Engineer: The target is a DUF2653 domain-containing protein from Bacillaceae.

Target sequence: MKIFFDEQDVANAICVYVADLEGIRPESVQIEFQFNEDDGVSCDVSANHRNLVYFEQQISDAIGFYLDEIHRFSSYSMEIIIGFDEDEGITSEIAFTYS

Starting binder: PPKLSREELREIARQAAANPGPRTPEEAEEALRRVFGGEDPEEAARLREGFNELGNDISSVAEEDLGEELSFRQVVYMLASLIERGLISKEALQ

Computed backbone of the complex, before any changes:
């Protein structure tokens, strides 16, 4: 089983994950994606009067949380690949295997 | 009721491709809650497994037959909406 996340799907996952960590509503989380050769994909996160940066590991953690906790993919092992496309922006492909 | 034919999956995929899906995670979560919120936990888990599998079938048909790469929220929202409106039976998830 494979799932494709476009940039809005990735944004939704991060907003939900940060909101859960901070005890706030997802709509109170603001994000902006960035890409550069040295760090790859990253996300500037503003929440709860704080600013921080999520790199690929934190973005992957957010996607895993979102699929596991919100969409109930709990019976699956996930391989999460984050990418960048000039036309689609930040993307992710998630491959599932049953455990 | 019988499982969905490839022609039915193609029509759902076409509709999903034409719709950007919900703008917020809360809208998608609420749609899923309306579909599964009244079930006992064991039945809900079984239905969710079938839901996720049917969603994968829709995505595969979209790519293979229509050349469309559907996003996660397009598939989930369209499928949840059709089940909620009774246009797809929950038995099709088993």
């Amino acid at each position: 089983m494979k799932i494709f996340f476009d940039e809005q799907d990735v944004a939704n996952a991060i907003c939900v994950y940060v909101a859960d960590l901070e005890g706030i509503r997802p709509e109170s989380v603001q994000i902006e994606f960035q890409f550069n050769e040295d760090d790859g994909v990253s996300c500037d996160v503003s929440a709860n009067h704080r600013n921080l940066v999520y790199f690929e590991q934190q973005i992957s953690d957010a996607i895993g949380f979102y699929l596991d906790e919100i969409h109930r993919f709990s019976s699956y092992s996930m391989e999460i690949i984050i990418g960048f496309d000039e036309d689609e922006g930040i993307t992710s492909e998630i491959a599932f295997t049953y455990s | 009721p019988p499982k969905l034919s490839r022609e039915e999956l193609r029509e759902i995929a076409r509709q999903a491709a034409a719709n950007p899906g919900p703008r917020t995670p809360e809208e998608a979560e609420e749609a899923l809650r309306r579909v599964f919120g009244g079930e006992d936990p064991e039945e809900a888990a079984r239905l969710r497994e079938g839901f996720n599998e049917l969603g994968n079938d829709i995505s595969s048909v979209a790519e293979e037959d229509l050349g469309e790469e559907l996003s996660f929220r397009q598939v989930v929202y369209m499928l949840a909406s059709l089940i909620e409106r009774g246009l797809i039976s929950k038995e099709a998830l088993q």

Analyst: Every structure and binding effect here is a computed prediction, presumably a reasonable guess, and none is a measurement.

Engineer: The first candidate changes the binder's N to L at position 56, in helix 3, where the asparagine rests against target M1. What happens?

Analyst: It is predicted to bind far worse than the start, which remains the baseline. No reliable bound arrangement emerges, so there are no new contacts to explain why.

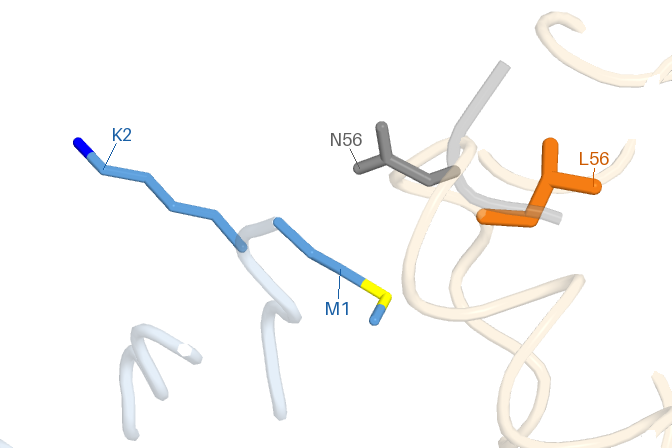
N to L at position 56, overlaid on the baseline pose, with the old side chain gray, the new one orange and target M1 and K2 blue. The close-ups each come from a single predicted structure, whose polar contacts are dashed; the description keeps to bonds found in a majority of the models.

Engineer: What about L to M at position 32? This helix 2 leucine only grazes target H71.

Analyst: The modelled interaction gets much weaker, and the binder's placement becomes uncertain. So slight a contact hardly explains that; perhaps leucine supports the binder's own fold.

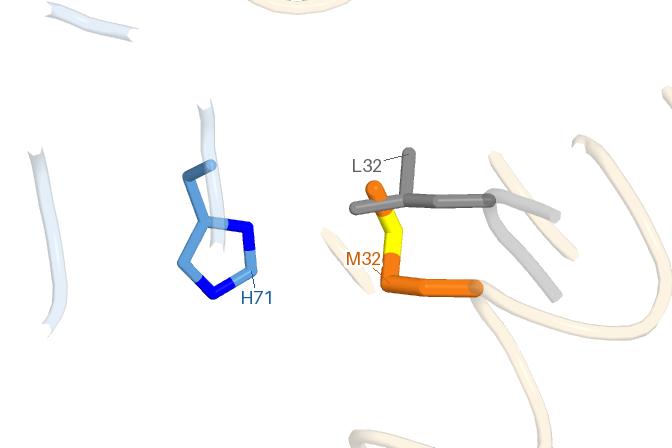
L to M at position 32, beside target H71.

Engineer: Binder N52, in helix 3, lies against target F73. How does N to D at position 52 fare?

Analyst: It is predicted to impair binding severely, leaving no dependable complex. Aspartate is similar in size but adds a charge and lacks the amide's hydrogen-bond donor, which this site may need.

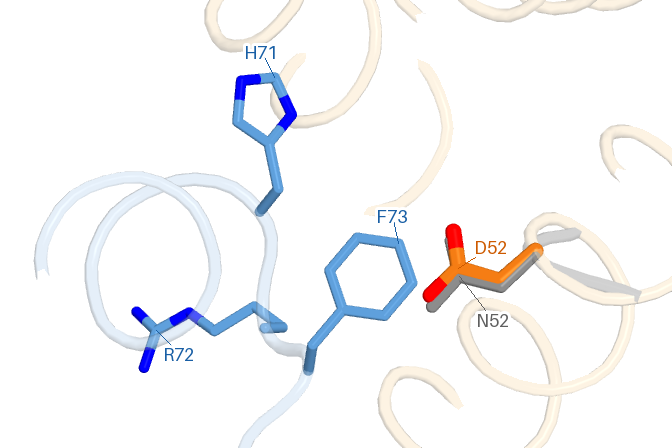
N to D at position 52, overlaid on the baseline pose near target H71, R72 and F73.

Engineer: Next come two loop replacements, L to I at position 70 and S to T at position 71. The leucine brushes target F4, and the serine sits against target D6.

Analyst: The pair is predicted to bind far worse, with no convincing placement. Both side chains branch near the backbone and might strain the loop, but neither can be blamed separately.

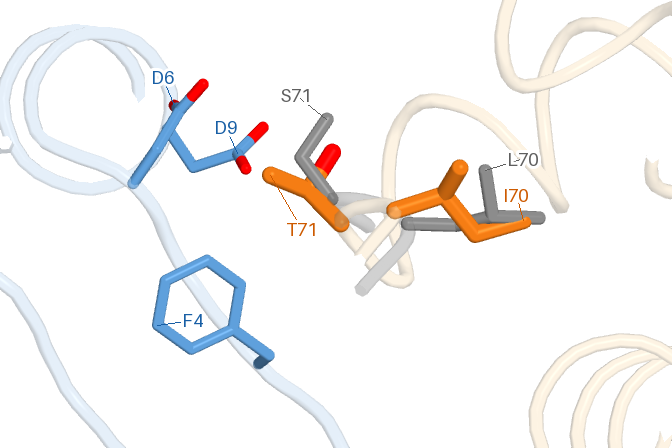
L to I at position 70 and S to T at position 71, overlaid on the baseline pose near target F4, D6 and D9.

Engineer: And E to R at position 69? That loop glutamate touches target F4 and lies near the target's acidic E88 and E93.

Analyst: This is predicted to improve binding and becomes the baseline. Arginine keeps the F4 contact and forms salt bridges with both glutamates, probably turning repulsion into attraction.

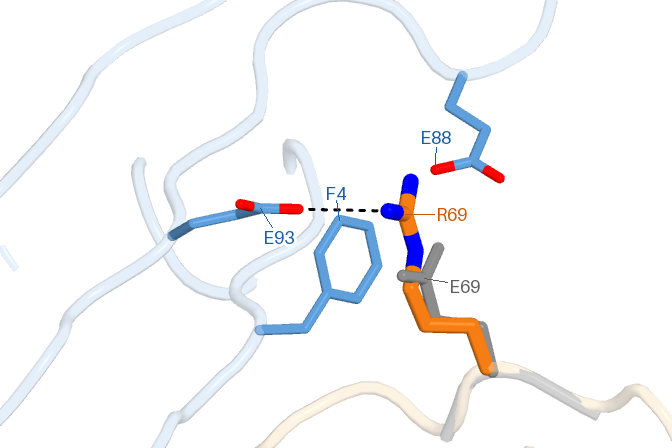
E to R at position 69, with target F4, E88 and E93.

Engineer: Now take L to F at position 70 with R to E at position 73. The leucine skims target F4, while the helix 4 arginine touches target Q8 and forms salt bridges with D6 and D9.

Analyst: The modelled interaction gets far weaker, and no trustworthy arrangement remains. Placing glutamate beside two aspartates is a likely cause, though the phenylalanine could also contribute.

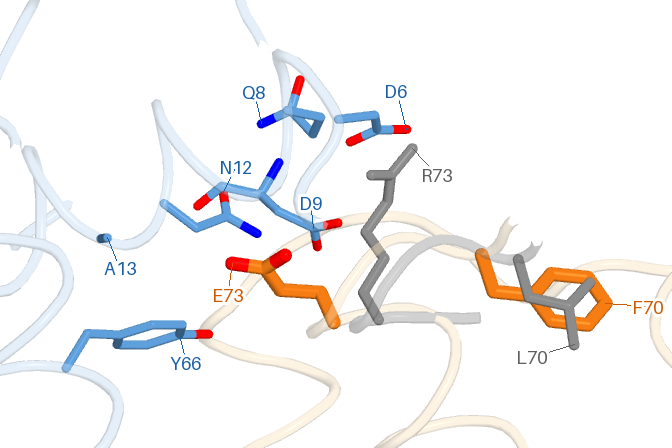
L to F at position 70 and R to E at position 73, overlaid on the baseline pose near target residues including D6, Q8 and D9.

Engineer: What does R to Y at position 69 do? The arginine meets target F4 and pairs with E88 and E93.

Analyst: It is predicted to bind much worse, without a settled position on the target. Tyrosine cannot form salt bridges, which suggests that positive charge matters here.

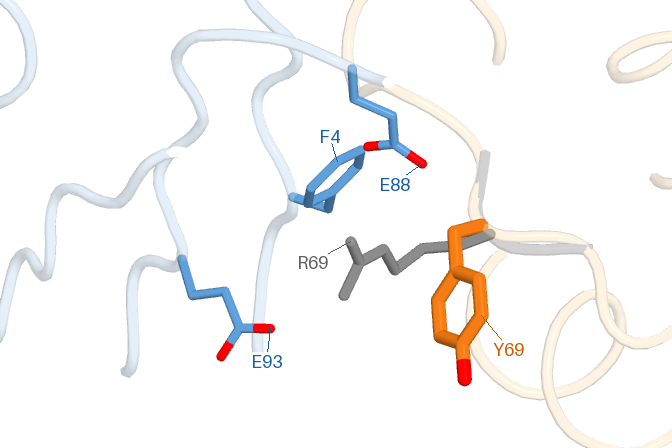
R to Y at position 69, overlaid on the baseline pose near target F4, E88 and E93.

Engineer: The neighbouring loop residue has no consistent target contact. What about E to L at position 68?

Analyst: The modelled interaction gets stronger, so L68 joins R69 in the baseline. Leucine makes no lasting contact either, leaving the gain unexplained. Shedding negative charge may help against an acidic target.

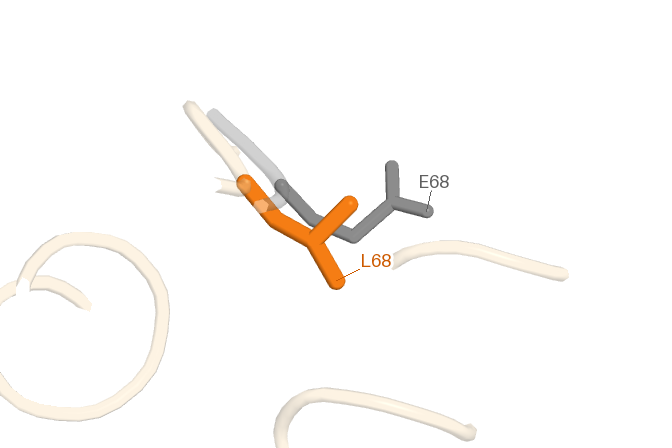
E to L at position 68, with no target residue near enough to draw.

Engineer: On this baseline, how does N to L at position 56 fare? The asparagine still touches target M1.

Analyst: Predicted binding is about the same, so the baseline keeps asparagine. Leucine reaches target M1, I3, F73, Y76 and F96. Binder E49 also gains a hydrogen bond to target S75, and binder N52 one to the backbone of target R72. More contacts need not mean a better design, and a replacement's effect can depend on the surrounding sequence.

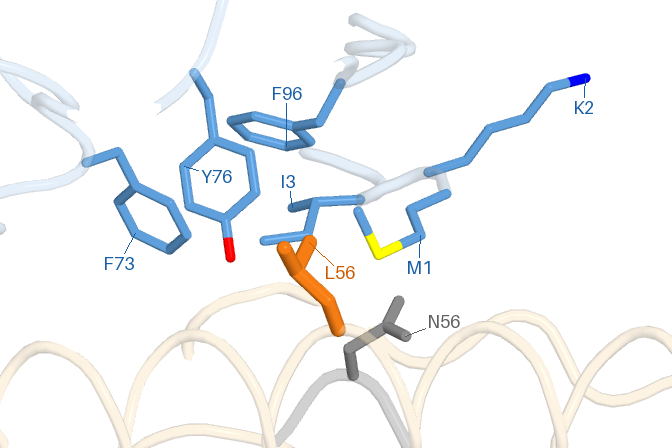
N to L at position 56, with target M1, K2, I3, F73, Y76 and F96.

Engineer: Consider N to M at position 52. The asparagine now hydrogen-bonds to the backbone of target H71, besides touching F73.

Analyst: That is predicted to impair binding greatly. Methionine contacts target M1, F73 and F96, and binder R48 reaches F73, but the hydrogen bond from position 52 disappears. Extra packing apparently cannot replace it.

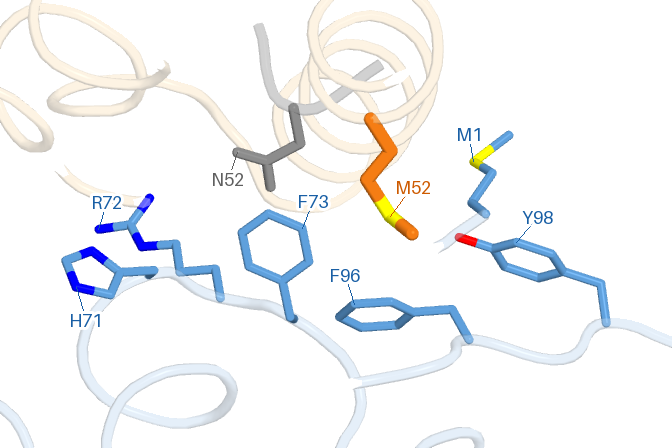
N to M at position 52, with target residues including M1, H71, F73 and F96.

Engineer: What of T to M at position 24, a loop residue in glancing contact with target N12?

Analyst: The modelled interaction is essentially unchanged, and threonine stays. Methionine merely grazes target E27, so this position seems peripheral.

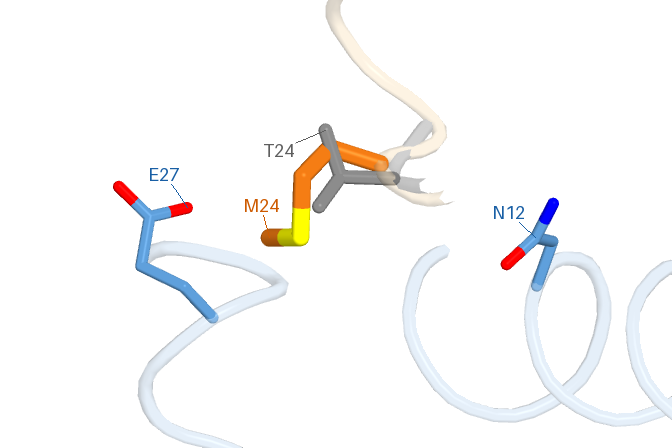
T to M at position 24, with target N12 and E27.

Engineer: And A to L at position 28, in helix 2? The alanine has no regular target contact.

Analyst: This candidate is predicted to bind better and becomes the baseline. Leucine settles against target H71, and binder E26 picks up contact with target P26. The longer side chain plausibly fills a gap that alanine leaves open.

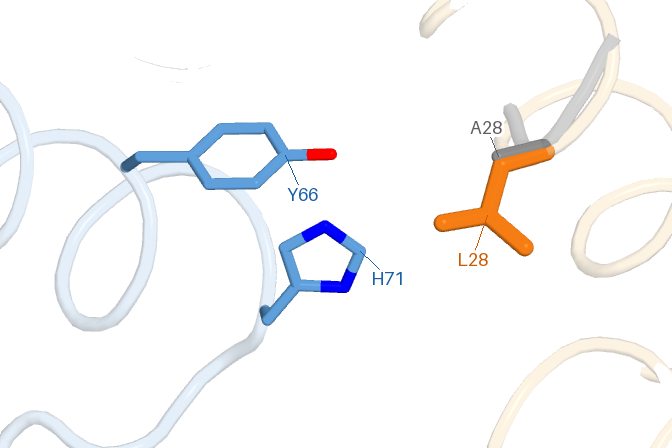
A to L at position 28, with target Y66 and H71.

Engineer: How about N to T at position 52, where asparagine bonds to the backbone of target H71 and leans on F73?

Analyst: The modelled interaction gets much weaker. Threonine retains the F73 contact but loses the hydrogen bond, perhaps because its hydroxyl cannot reach. As with aspartate and methionine, a well-placed donor seems to be missing.

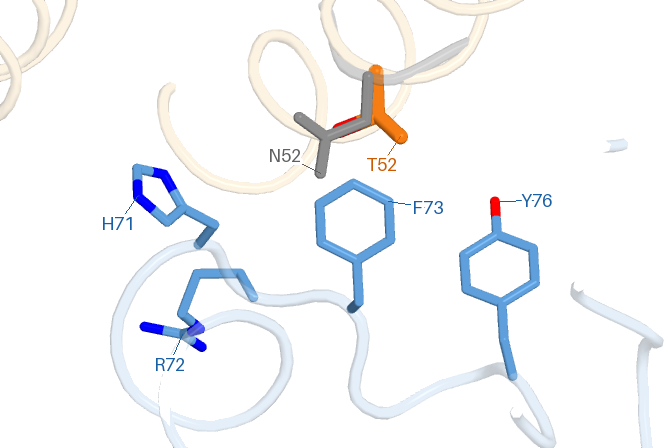
N to T at position 52, with target H71, R72, F73 and Y76.

Engineer: Next is R to F at position 69. The arginine still engages target F4, E88 and E93.

Analyst: It is predicted to bind far worse. Both salt bridges vanish, and phenylalanine hardly meets F4. Together with tyrosine, this suggests an aromatic ring is a poor substitute for a flexible, positive side chain here.

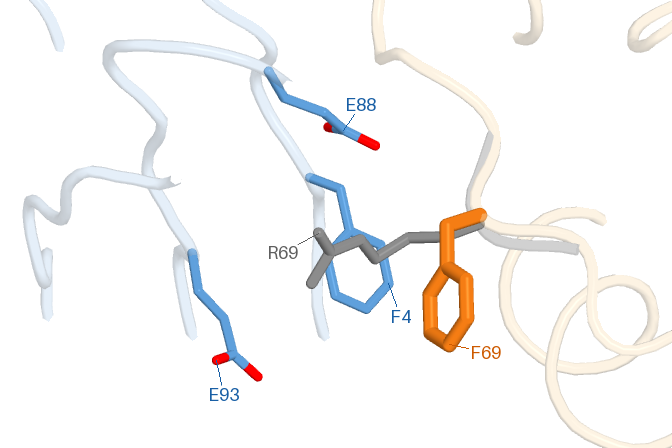
R to F at position 69, with target F4, E88 and E93.

Engineer: Binder E26, in helix 2, touches target P26 and sits near the similarly charged target E27. What does E to V at position 26 do?

Analyst: Predicted binding holds about level, and glutamate stays. Valine only brushes E27, so any relief from repulsion may be offset by lost packing against P26.

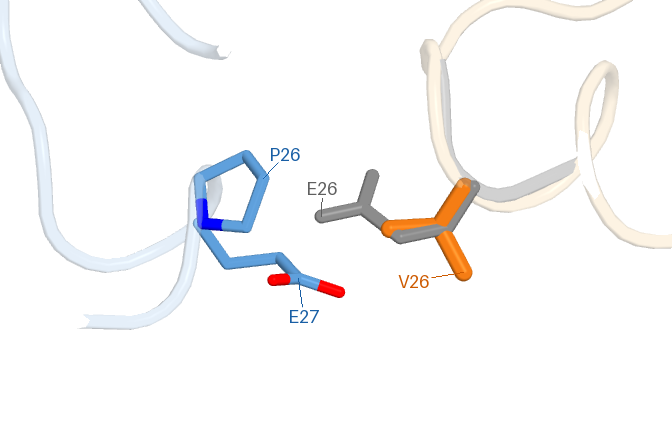
E to V at position 26, with target P26 and E27.

Engineer: Now combine G to V at position 55 with N to L at position 56, both in helix 3. The glycine has no stable target contact; the asparagine touches target M1 and hydrogen-bonds to the K2 backbone.

Analyst: Together they are predicted to improve binding, and both enter the baseline. Leucine nestles among target M1, I3, F73, Y76 and F96, while valine lightly touches I3 and F73. Binder N52 gains a hydrogen bond to the backbone of target R72, and binder F72 meets target Y66, though binder R69 loses its bridge to target E93.

The pair may cover this hydrophobic patch more fully. Leucine alone brings no gain on earlier baselines and valine never appears alone, so neither gets separate credit.

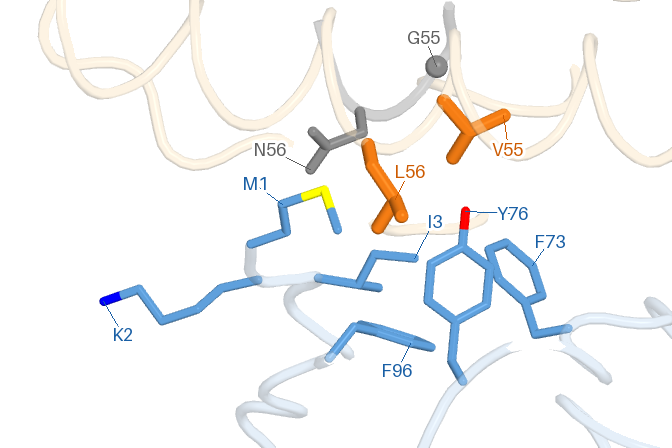
G to V at position 55 and N to L at position 56, with target M1, K2, I3, F73, Y76 and F96.

Engineer: What about E to D at position 29, a helix 2 residue without a persistent target contact?

Analyst: It is predicted to bind about equally well and is not kept. Aspartate preserves the charge and likewise has no regular partner, which probably explains the indifference.

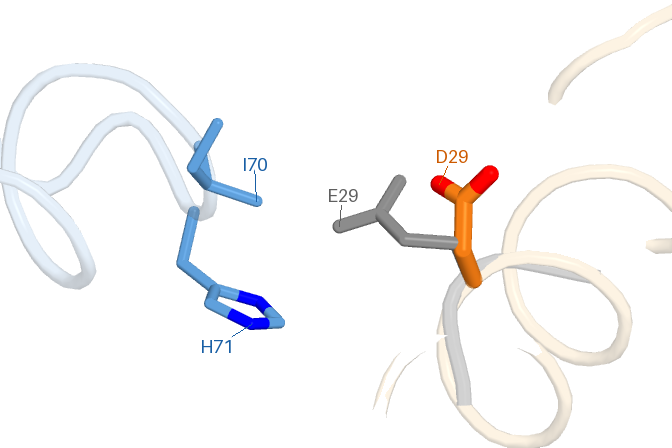
E to D at position 29, with target I70 and H71.

Engineer: And N to R at position 52 with R to P at position 73? The asparagine bonds to the backbones of target H71 and R72 and touches F73. Binder R73 contacts target Q8 and pairs with D6 and D9.

Analyst: The modelled interaction gets weaker. Binder R52 keeps the R72 bond and F73 contact but loses H71, as do the side chains of binder L28 and R48. Proline simply rests against D9, while binder R23 takes over the salt bridges to D6 and D9, and binder P25 meets target Y66. That may cushion the loss, but the two replacements cannot be judged separately.

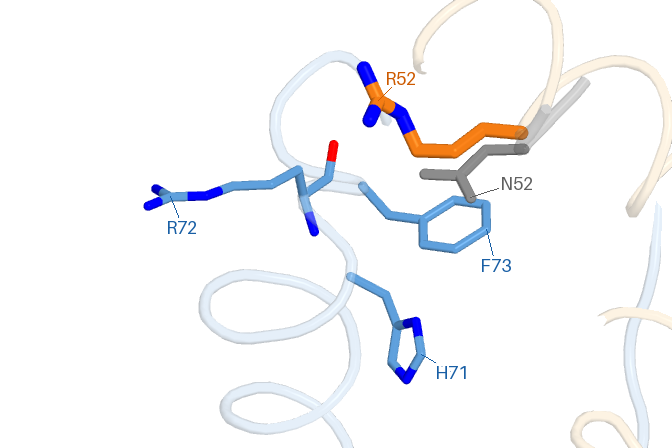
N to R at position 52, with target H71, R72 and F73.

Engineer: Which candidate ranks highest overall?

Analyst: The one carrying A to L at position 28, G to V at position 55, N to L at position 56, E to L at position 68 and E to R at position 69. It is predicted to bind far better than the start.

Its sequence: PPKLSREELREIARQAAANPGPRTPEELEEALRRVFGGEDPEEAARLREGFNELVLDISSVAEEDLGLRLSFRQVVYMLASLIERGLISKEALQ

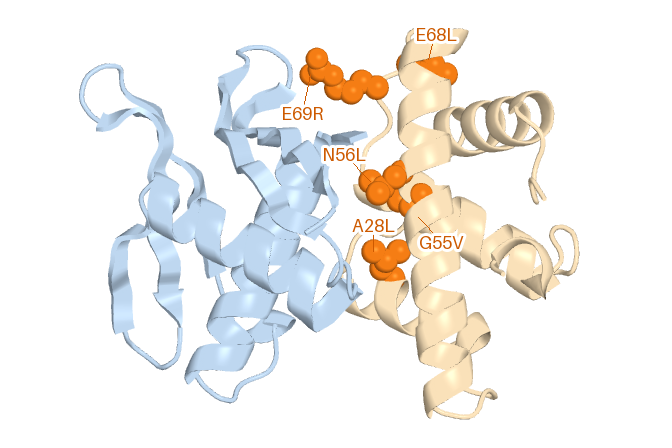
The whole final complex, with the target pale blue, the binder pale orange and side chains that differ from the start as orange spheres.

Engineer: What does this target want from a binder?

Analyst: The predictions favor hydrophobic packing framed by precise polar contacts. Binder F72, never varied, lies among target I3, F5, Y66, L67, H71 and F73, with a backbone hydrogen bond to F4. Beside it, binder R73 supplies positive charge to target D6 and D9. Binder R48 and N52 hydrogen-bond to the target backbone around H71 and R72.

They also favor leucine at binder position 28 against target H71, valine and leucine together at 55 and 56 over the patch around target I3 and F73, and, for unclear reasons, leucine at 68. Arginine is preferred at 69, near the target's glutamates, although only its F4 contact persists in the final model.

They argue against acidic or aromatic residues at binder position 69, methionine at 32, and giving up asparagine at 52. The paired replacements involving 70, 71 or 73 also fare poorly, so those positions call for caution.